The target was phosphopantetheine adenylyltransferase from Actinomycetes.

Target sequence: MADVITRAQTRDLFLAKLRFATHQRHKRSEIVEGPYGPECAWVAYEAERMLALVNEIREKRGLEPATLEQVRRIEQSAAGHSDYPDKYALRCAFLALGEED

Starting minibinder sequence: SSSSYSRSPRIKAVAIAYEALYRQAKNPNNPEARKQAVEDAVEKAKKRGVPEELISKLRKILEEAVKLDPDKYDKIAEEVEKLQ

Here is the predicted structure of the unmutated complex.
Amino acid sequence: MADVITRAQTRDLFLAKLRFATHQRHKRSEIVEGPYGPECAWVAYEAERMLALVNEIREKRGLEPATLEQVRRIEQSAAGHSDYPDKYALRCAFLALGEED
Amino acid sequence: SSSSYSRSPRIKAVAIAYEALYRQAKNPNNPEARKQAVEDAVEKAKKRGVPEELISKLRKILEEAVKLDPDKYDKIAEEVEKLQ
Repeated sequence: MADVITRAQTRDLFLAKLRFATHQRHKRSEIVEGPYGPECAWVAYEAERMLALVNEIREKRGLEPATLEQVRRIEQSAAGHSDYPDKYALRCAFLALGEED
Repeated sequence: SSSSYSRSPRIKAVAIAYEALYRQAKNPNNPEARKQAVEDAVEKAKKRGVPEELISKLRKILEEAVKLDPDKYDKIAEEVEKLQ
């Protein structure tokens, strides 16, 4: 039980990683061309890193890989809220565990 | 599906490491706060049952972070991702 990957542990990991990355992102505030149109460079960078982590966990659980589009939709749904890092991280944790599909 | 065997300690350690890096990055001009973030992370890891071998690696990474400008923490984050 203590050694299983839980929803809470996954959320804590994603939240810690996202809070750190968000704080560092001021270095990537410029607008760049992304796969879904113009976007802030840090959004593209963070979404790719989040997808990699999501898929690491999904693979260990025997789930098909998630797509960048799924992560981007989650990021868009969380964008503009005061609890943005927490909401984004939580939804990514659900995706990693097969609970957001 | 992948076994849950022995995977929980890495997840805990990485989360704790990123939290500590965040605390250090928020306090770039306060060396004592950054050093305290290291000690707090180690204590948290012990309380959560992270094996001592992994705690030792975690401490080493976070102590290296104390010595660096947080603008260079991408390299430290790479070390965090290698924790095993």

All structures and binding effects described here were computed, and only experiments could confirm them.

The first step applied K12H + Y18Q to the starting binder, and computed binding went down sharply. In binder helix 1, Y18 had rested against target A16, K17 and F20, while K12 had only grazed target Q9. The variant could not be placed reliably on the target. Losing the aromatic ring seemed the likelier cause, though the paired change could not establish this. The starting design remained the baseline.

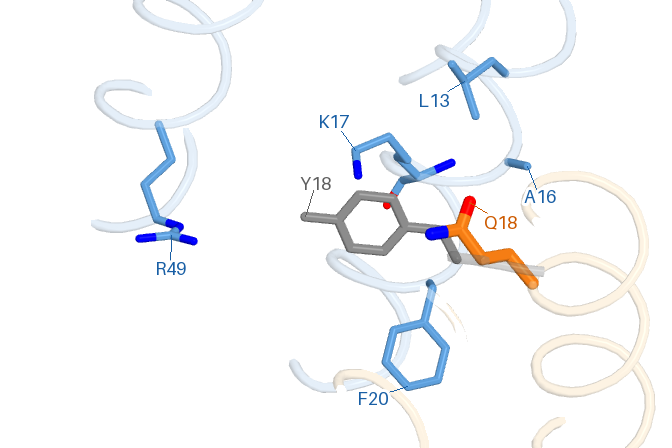
Y18Q near target A16, K17 and F20, with the old side chain in gray, the new one in orange and target residues in blue. Each close-up shows one of several predicted models, with close polar atoms joined by dashes; a bond that most other predictions lack is treated as absent in the text.

With Y18W + L21K, the modelled interaction became far weaker, and no dependable binding arrangement emerged. Both original residues had touched target F20. Tryptophan kept an aromatic ring but may have been too bulky, while lysine put a charge where leucine had offered a nonpolar surface. Either could have been responsible, and neither was kept.

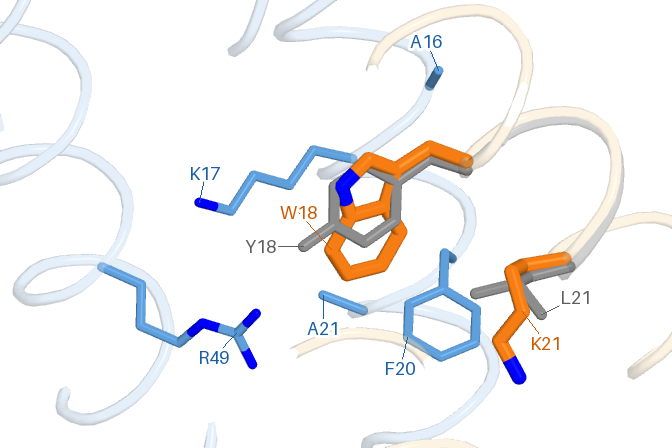
Y18W + L21K laid onto the earlier design's pose, near target A16, K17 and F20.

Step three, R7I + Y18K, also lowered computed binding greatly and was discarded. Binder R7 had lain against the like-charged target K60, so isoleucine might have relieved some repulsion. Any such benefit was apparently outweighed, perhaps because a flexible, positive lysine was a poor replacement for the ring beside target K17. The complex was too uncertain to show new contacts.

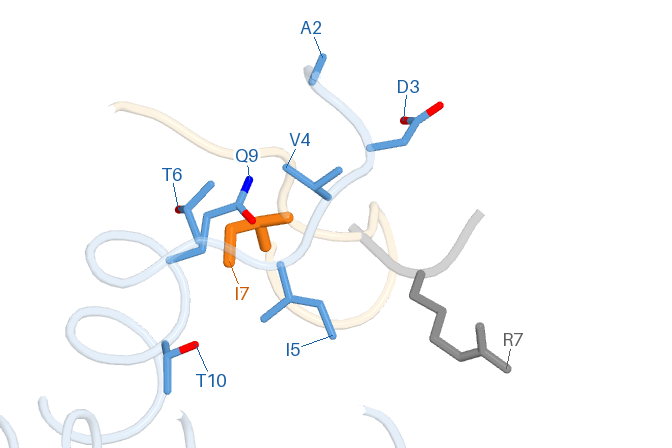
R7I laid onto the earlier design's pose, with target D3, V4, I5 and Q9 among the residues drawn.

K12F + A15D made the modelled interaction much weaker, leaving the binder without a well-defined position and the baseline unchanged. Binder A15 had sat against target L13, whereas K12 had been marginal to the interface. The cost of pressing a charged aspartate against a leucine offered a plausible explanation, although an effect of the new phenylalanine could not be excluded.

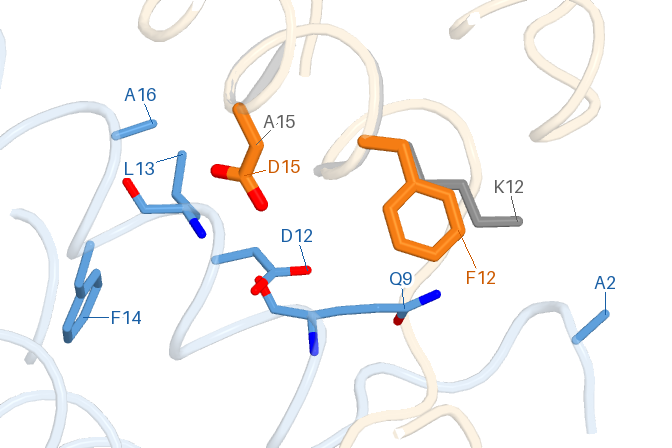
K12F + A15D superimposed on the earlier design's pose, beside target Q9, D12, L13 and A16.

P70S, in binder helix 4, left computed binding about the same. Serine preserved the backbone hydrogen bond that proline had made with target Q24 and added a hydrogen bond to target K27. The extra bond brought no clear gain, possibly because water could satisfy these polar groups about as well. Proline stayed in the baseline.

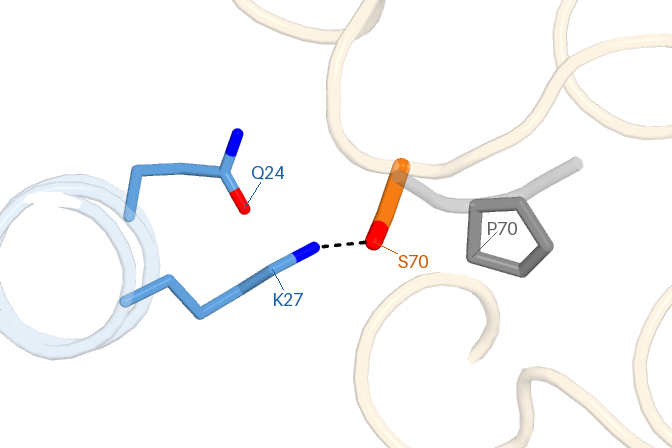
P70S with target Q24 and K27.

Step six tested Y18R alone, and computed binding fell steeply. Where tyrosine had contacted target A16, K17 and F20, the arginine variant gave no trustworthy placement, and it was dropped. This single substitution showed that a change at binder position 18 was enough to disrupt the prediction. The site probably suited a neutral ring that could cover nonpolar surface without repelling target K17.

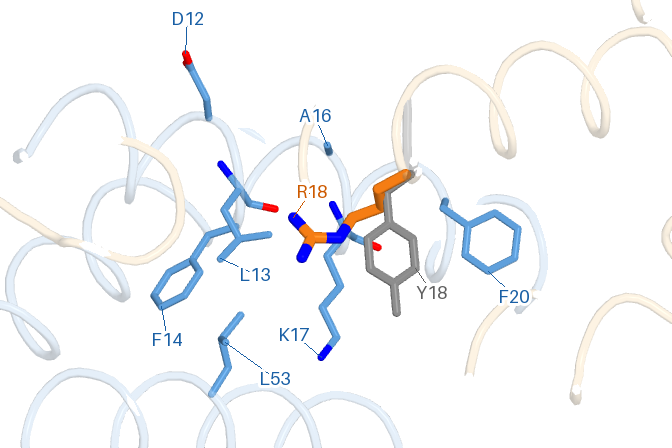
Y18R laid onto the earlier design's pose, among target L13, A16, K17 and F20.

With S6Y, the modelled interaction got stronger. The serine, in the binder loop before helix 1, had only brushed target D3, while tyrosine lay against both D3 and V4 in the target's N-terminal loop. The larger side chain presumably reached surface that serine was too short to cover. S6Y became part of the baseline.

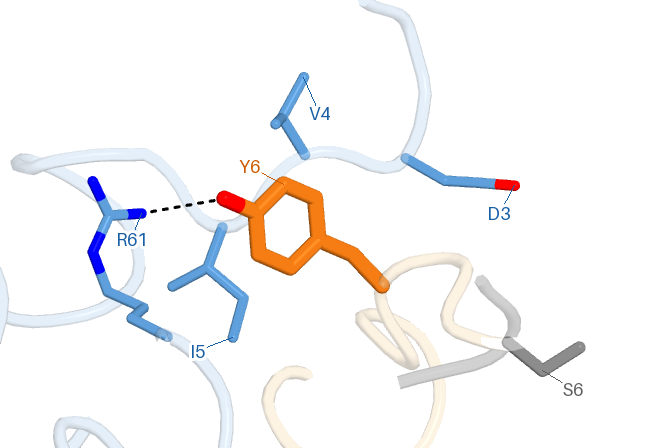
S6Y near target D3, V4 and I5, with the old binder laid onto the new pose.

Computed binding went down after I11T + E81D, which was not carried forward. At binder position 11, threonine retained the contacts with target I5 and L13 and added Q9. In helix 4, aspartate retained the salt bridge to target K17. The binder shifted, however, separating its Y6 from target V4 and breaking the salt bridge between its R10 and target E56. The smaller side chains may have kept their partners at the expense of the wider fit.

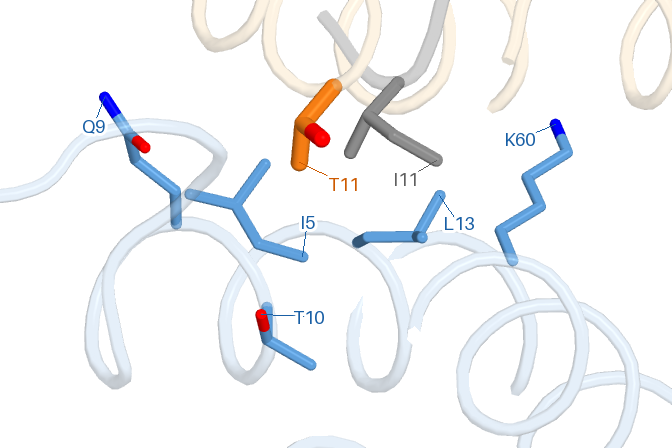
I11T with target I5, Q9, T10, L13 and K60.

Step nine combined Y5D + Y18R, and the modelled interaction was far weaker than the baseline's. Binder Y5, in the opening loop, had made no lasting target contact. Since Y18R alone had already prevented a reliable placement, removing the ring from target A16, K17 and F20 was probably enough to explain the same result here. The pair was set aside.

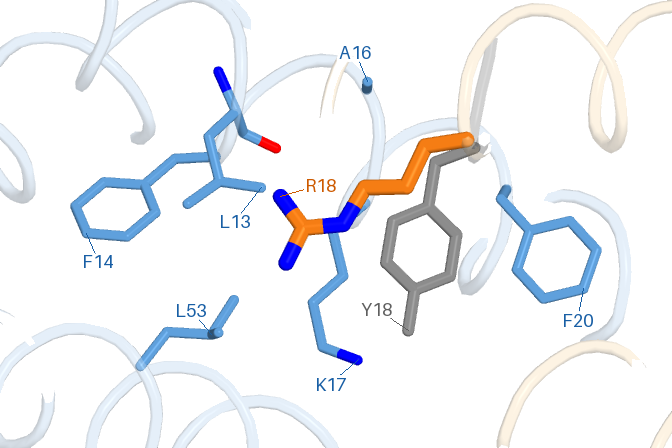
Y18R overlaid on the earlier design's pose, with target A16, K17, F20 and their neighbours.

R7P + A37I raised computed binding by a large margin. Neither binder position, 7 in helix 1 or 37 in helix 2, touched the target consistently before or after. Elsewhere, binder D74 gained a salt bridge to target R28, and binder Y6 lost its contact with target V4. These contacts did not readily explain so large a gain. Proline may have stiffened the start of its helix, or isoleucine may have improved the binder's own packing. Both entered the baseline.

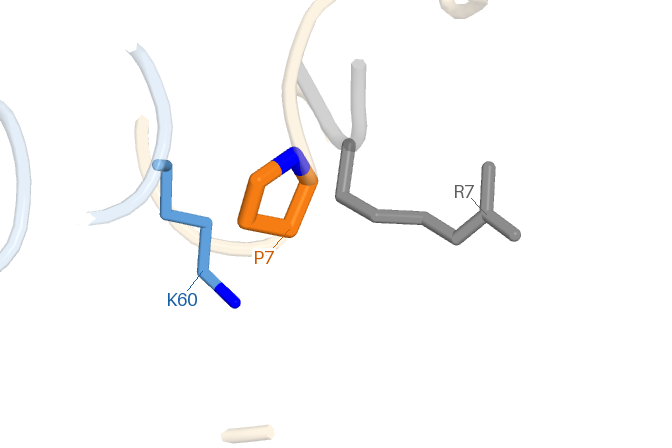
R7P with target K60.

A15D + E81R weakened the modelled interaction severely and was rejected, with no credible complex to inspect. Aspartate again replaced the binder alanine facing target L13, while arginine reversed the charge that had paired with target K17. Both changes looked chemically unfavourable, so the loss could not be assigned to just one.

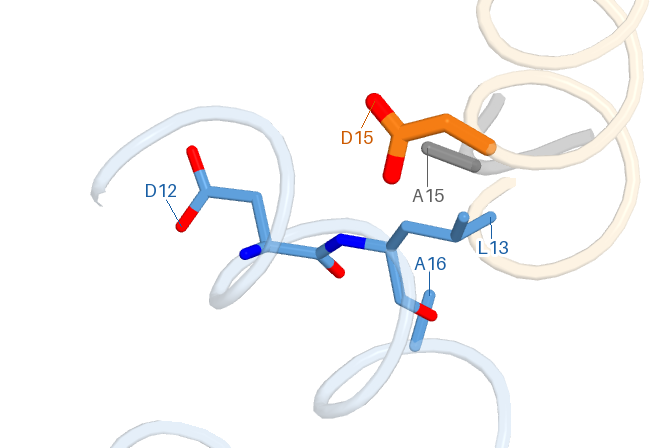
A15D beside target D12, L13 and A16.

Step twelve placed D71E + A77L in binder helix 4, and computed binding dropped a long way. Glutamate kept the hydrogen bond to target H26, leaned against that residue and added a backbone hydrogen bond with target K27. Leucine, like alanine, touched target F20. Yet the binder moved, losing the backbone bond between its P70 and target Q24 while its E81 gained a salt bridge to target R49. Added bulk may have displaced the helix, and the baseline stood.

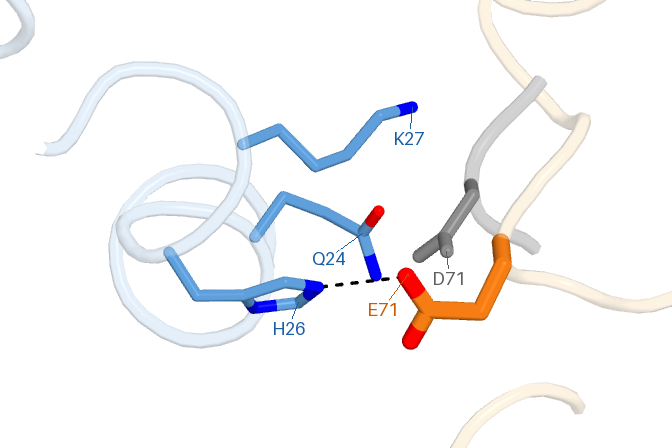
D71E with target Q24, H26 and K27.

The modelled interaction also got much weaker with R10N + E81Q. Binder R10 had formed a salt bridge with target E56, but asparagine found no regular partner. At position 81, glutamine reduced the salt bridge with target K17 to a hydrogen bond. A new hydrogen bond from binder Q84 to target E56 apparently did not make up for the lost charge pairing, and neither substitution was retained.

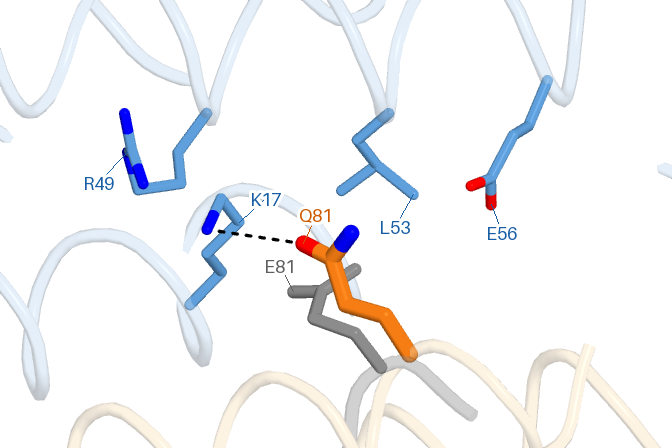
E81Q among target K17, R49, L53 and E56.

Y18R + A25V sent computed binding far below the baseline and was discarded. Binder Y18 had been hydrogen-bonded to target K17 as well as lying across A16, K17 and F20, whereas binder A25 had only skimmed target H23 and Q24. The variant's placement was unresolved, as in the earlier Y18R steps, so little could be learned about valine.

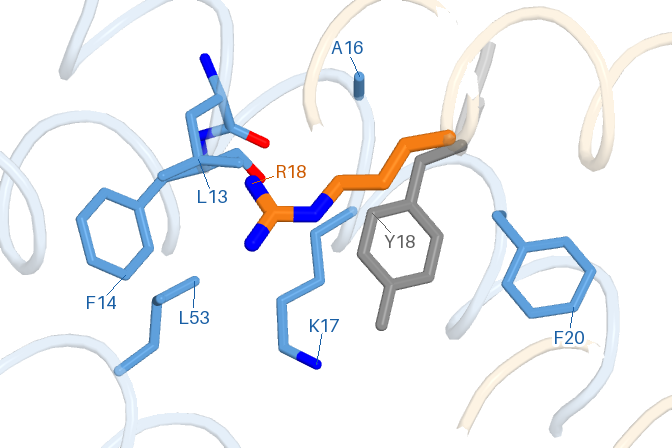
Y18R placed on the earlier design's pose, near target L13, A16, K17 and F20.

After L21M, the modelled interaction was essentially unchanged. Methionine met target F20 as leucine had, and binder R10 picked up a packing contact with target E56. This helix 1 position seemed to accept another nonpolar side chain of similar size, but without a clear advantage the baseline kept leucine.

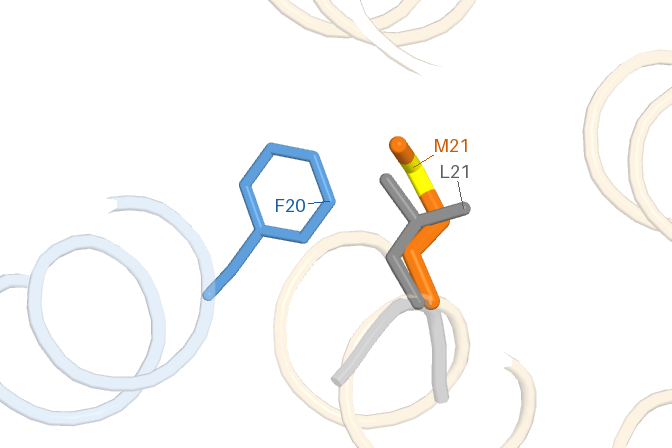
L21M with target F20.

Step sixteen, Y18N + E78L, brought a large fall in computed binding and was not adopted. Binder E78 had held no persistent target contact, which pointed toward position 18. Asparagine was probably too short and polar to span target A16, K17 and F20 as tyrosine had, although the predicted complex was too doubtful to confirm this.

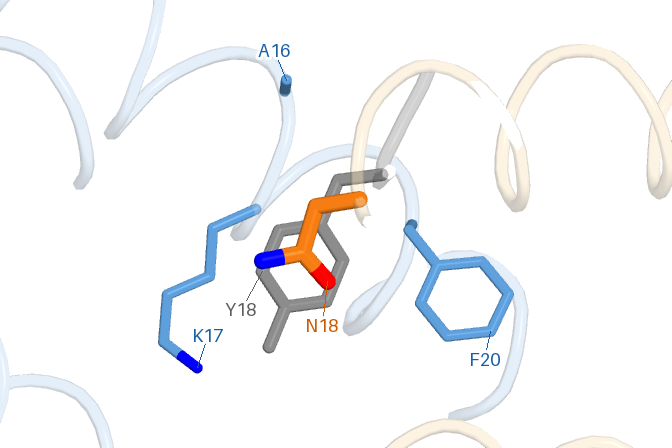
Y18N beside target A16, K17 and F20.

With P9D + Q84L, computed binding went up. At the binder's C terminus, glutamine had lacked a stable partner, while leucine settled against target E56 and K60 and formed a backbone hydrogen bond with K60. Position 9 made no lasting contact in either form. Nearby, binder Y6 gained contact with target D3, binder P7 with target I5, and binder S8 a backbone hydrogen bond with target D3. The binder lost R10's salt bridge to target E56 and Y18's hydrogen bond to target K17.

Leucine plausibly helped by covering the hydrocarbon portions of the charged target side chains, but aspartate might also have stabilized the start of helix 1. Both were carried into the baseline.

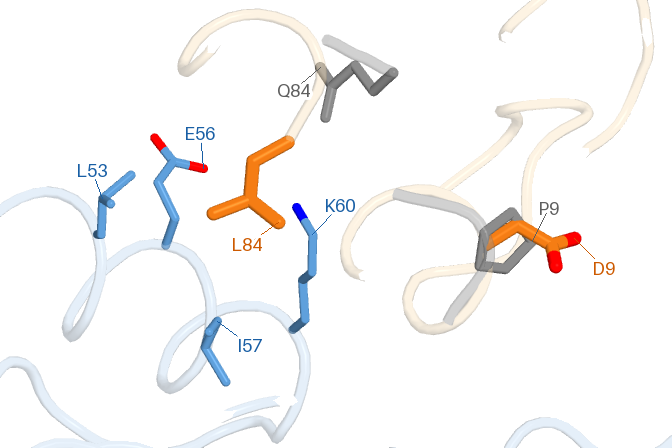
P9D + Q84L with target L53, E56, I57 and K60, the old binder laid onto the new pose.

I11E + D74S left the modelled interaction far weaker and was dropped. Binder I11 had nestled among target I5, Q9, L13 and I57. Glutamate kept only L13 from that group and, despite pairing with target K60, came close to the like-charged target E56. Serine at position 74 gave up salt bridges to target K27 and R28 for glancing contacts. The binder also shifted, pulling its Y6 and P7 off their partners. Lost nonpolar packing and lost charge pairing could both have contributed.

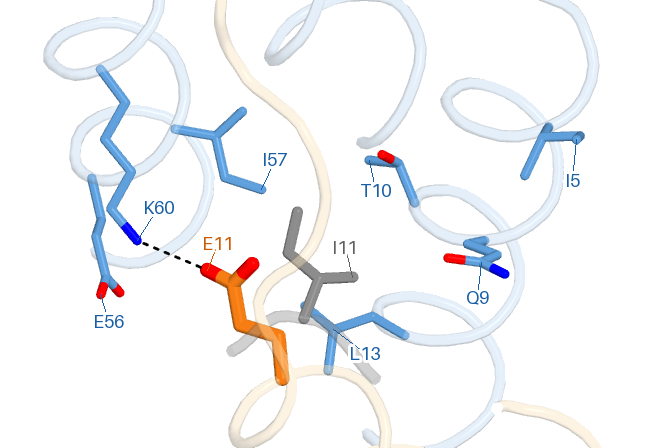
I11E among target I5, Q9, L13, E56, I57 and K60.

Y73T made little difference to computed binding. In binder helix 4, threonine maintained the contact with target F20 and also reached Q24. Backbone hydrogen bonds rearranged: binder P70 switched from target Q24 to K27, while binder A25 and D71 lost theirs with target H23 and K27, respectively. A ring appeared dispensable here, but the baseline retained tyrosine.

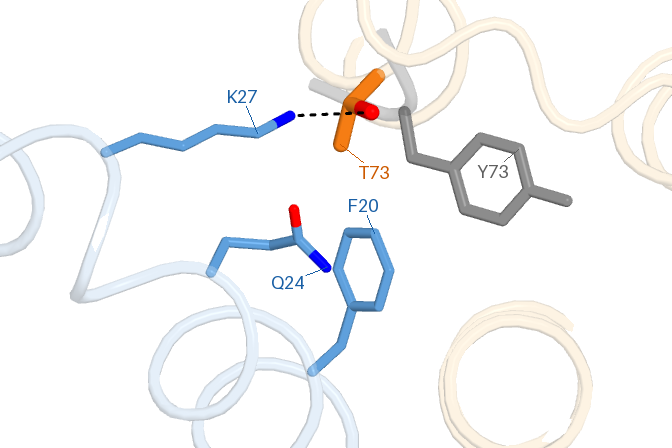
Y73T with target F20, Q24 and K27.

The best design overall came from step seventeen and carried S6Y + R7P + P9D + A37I + Q84L. Its interface was confidently predicted, and its modelled interaction was far stronger than that of the starting design.

Final sequence: SSSSYYPSDRIKAVAIAYEALYRQAKNPNNPEARKQIVEDAVEKAKKRGVPEELISKLRKILEEAVKLDPDKYDKIAEEVEKLL

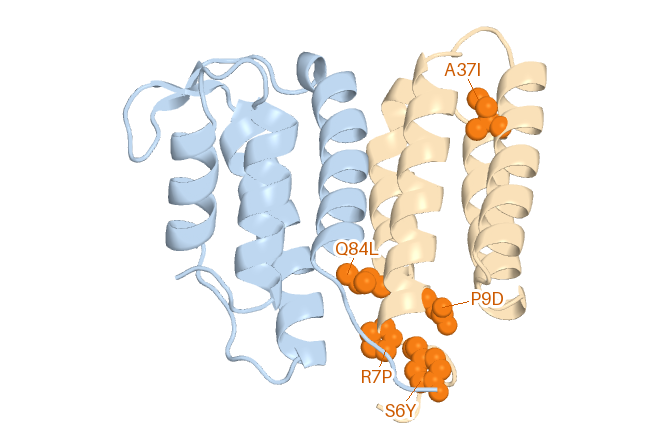
The whole final complex, with the target in pale blue, the binder in pale orange and side chains that differ from the start as orange spheres.

The predictions favored a largely nonpolar face on binder helix 1: I11, V14 and a small A15 around target L13, then Y18 across target A16, K17 and F20, with L21 and Y22 also meeting F20. Every variant that replaced Y18 fared far worse, although only arginine was tested alone. Binder V14 and Y22 were never varied, while methionine at 21 and threonine at 73 were tolerated.

Around this core, the predictions favored acidic residues on binder helix 4, with D74 facing target K27 and R28, E78 facing R49, and E81 facing K17 and R49. The gains came from outside the core: tyrosine at binder position 6 by the target's N-terminal loop, the R7P + A37I pair, and leucine at 84 against target E56 and K60 together with P9D. Changes to avoid, on the evidence of paired substitutions only, were charges at binder positions 11, 15 and 21, removal of the acids at 74 and 81, and enlargement of 71 and 77 together. Extra contacts alone did not ensure stronger computed binding, particularly when the binder shifted on the target.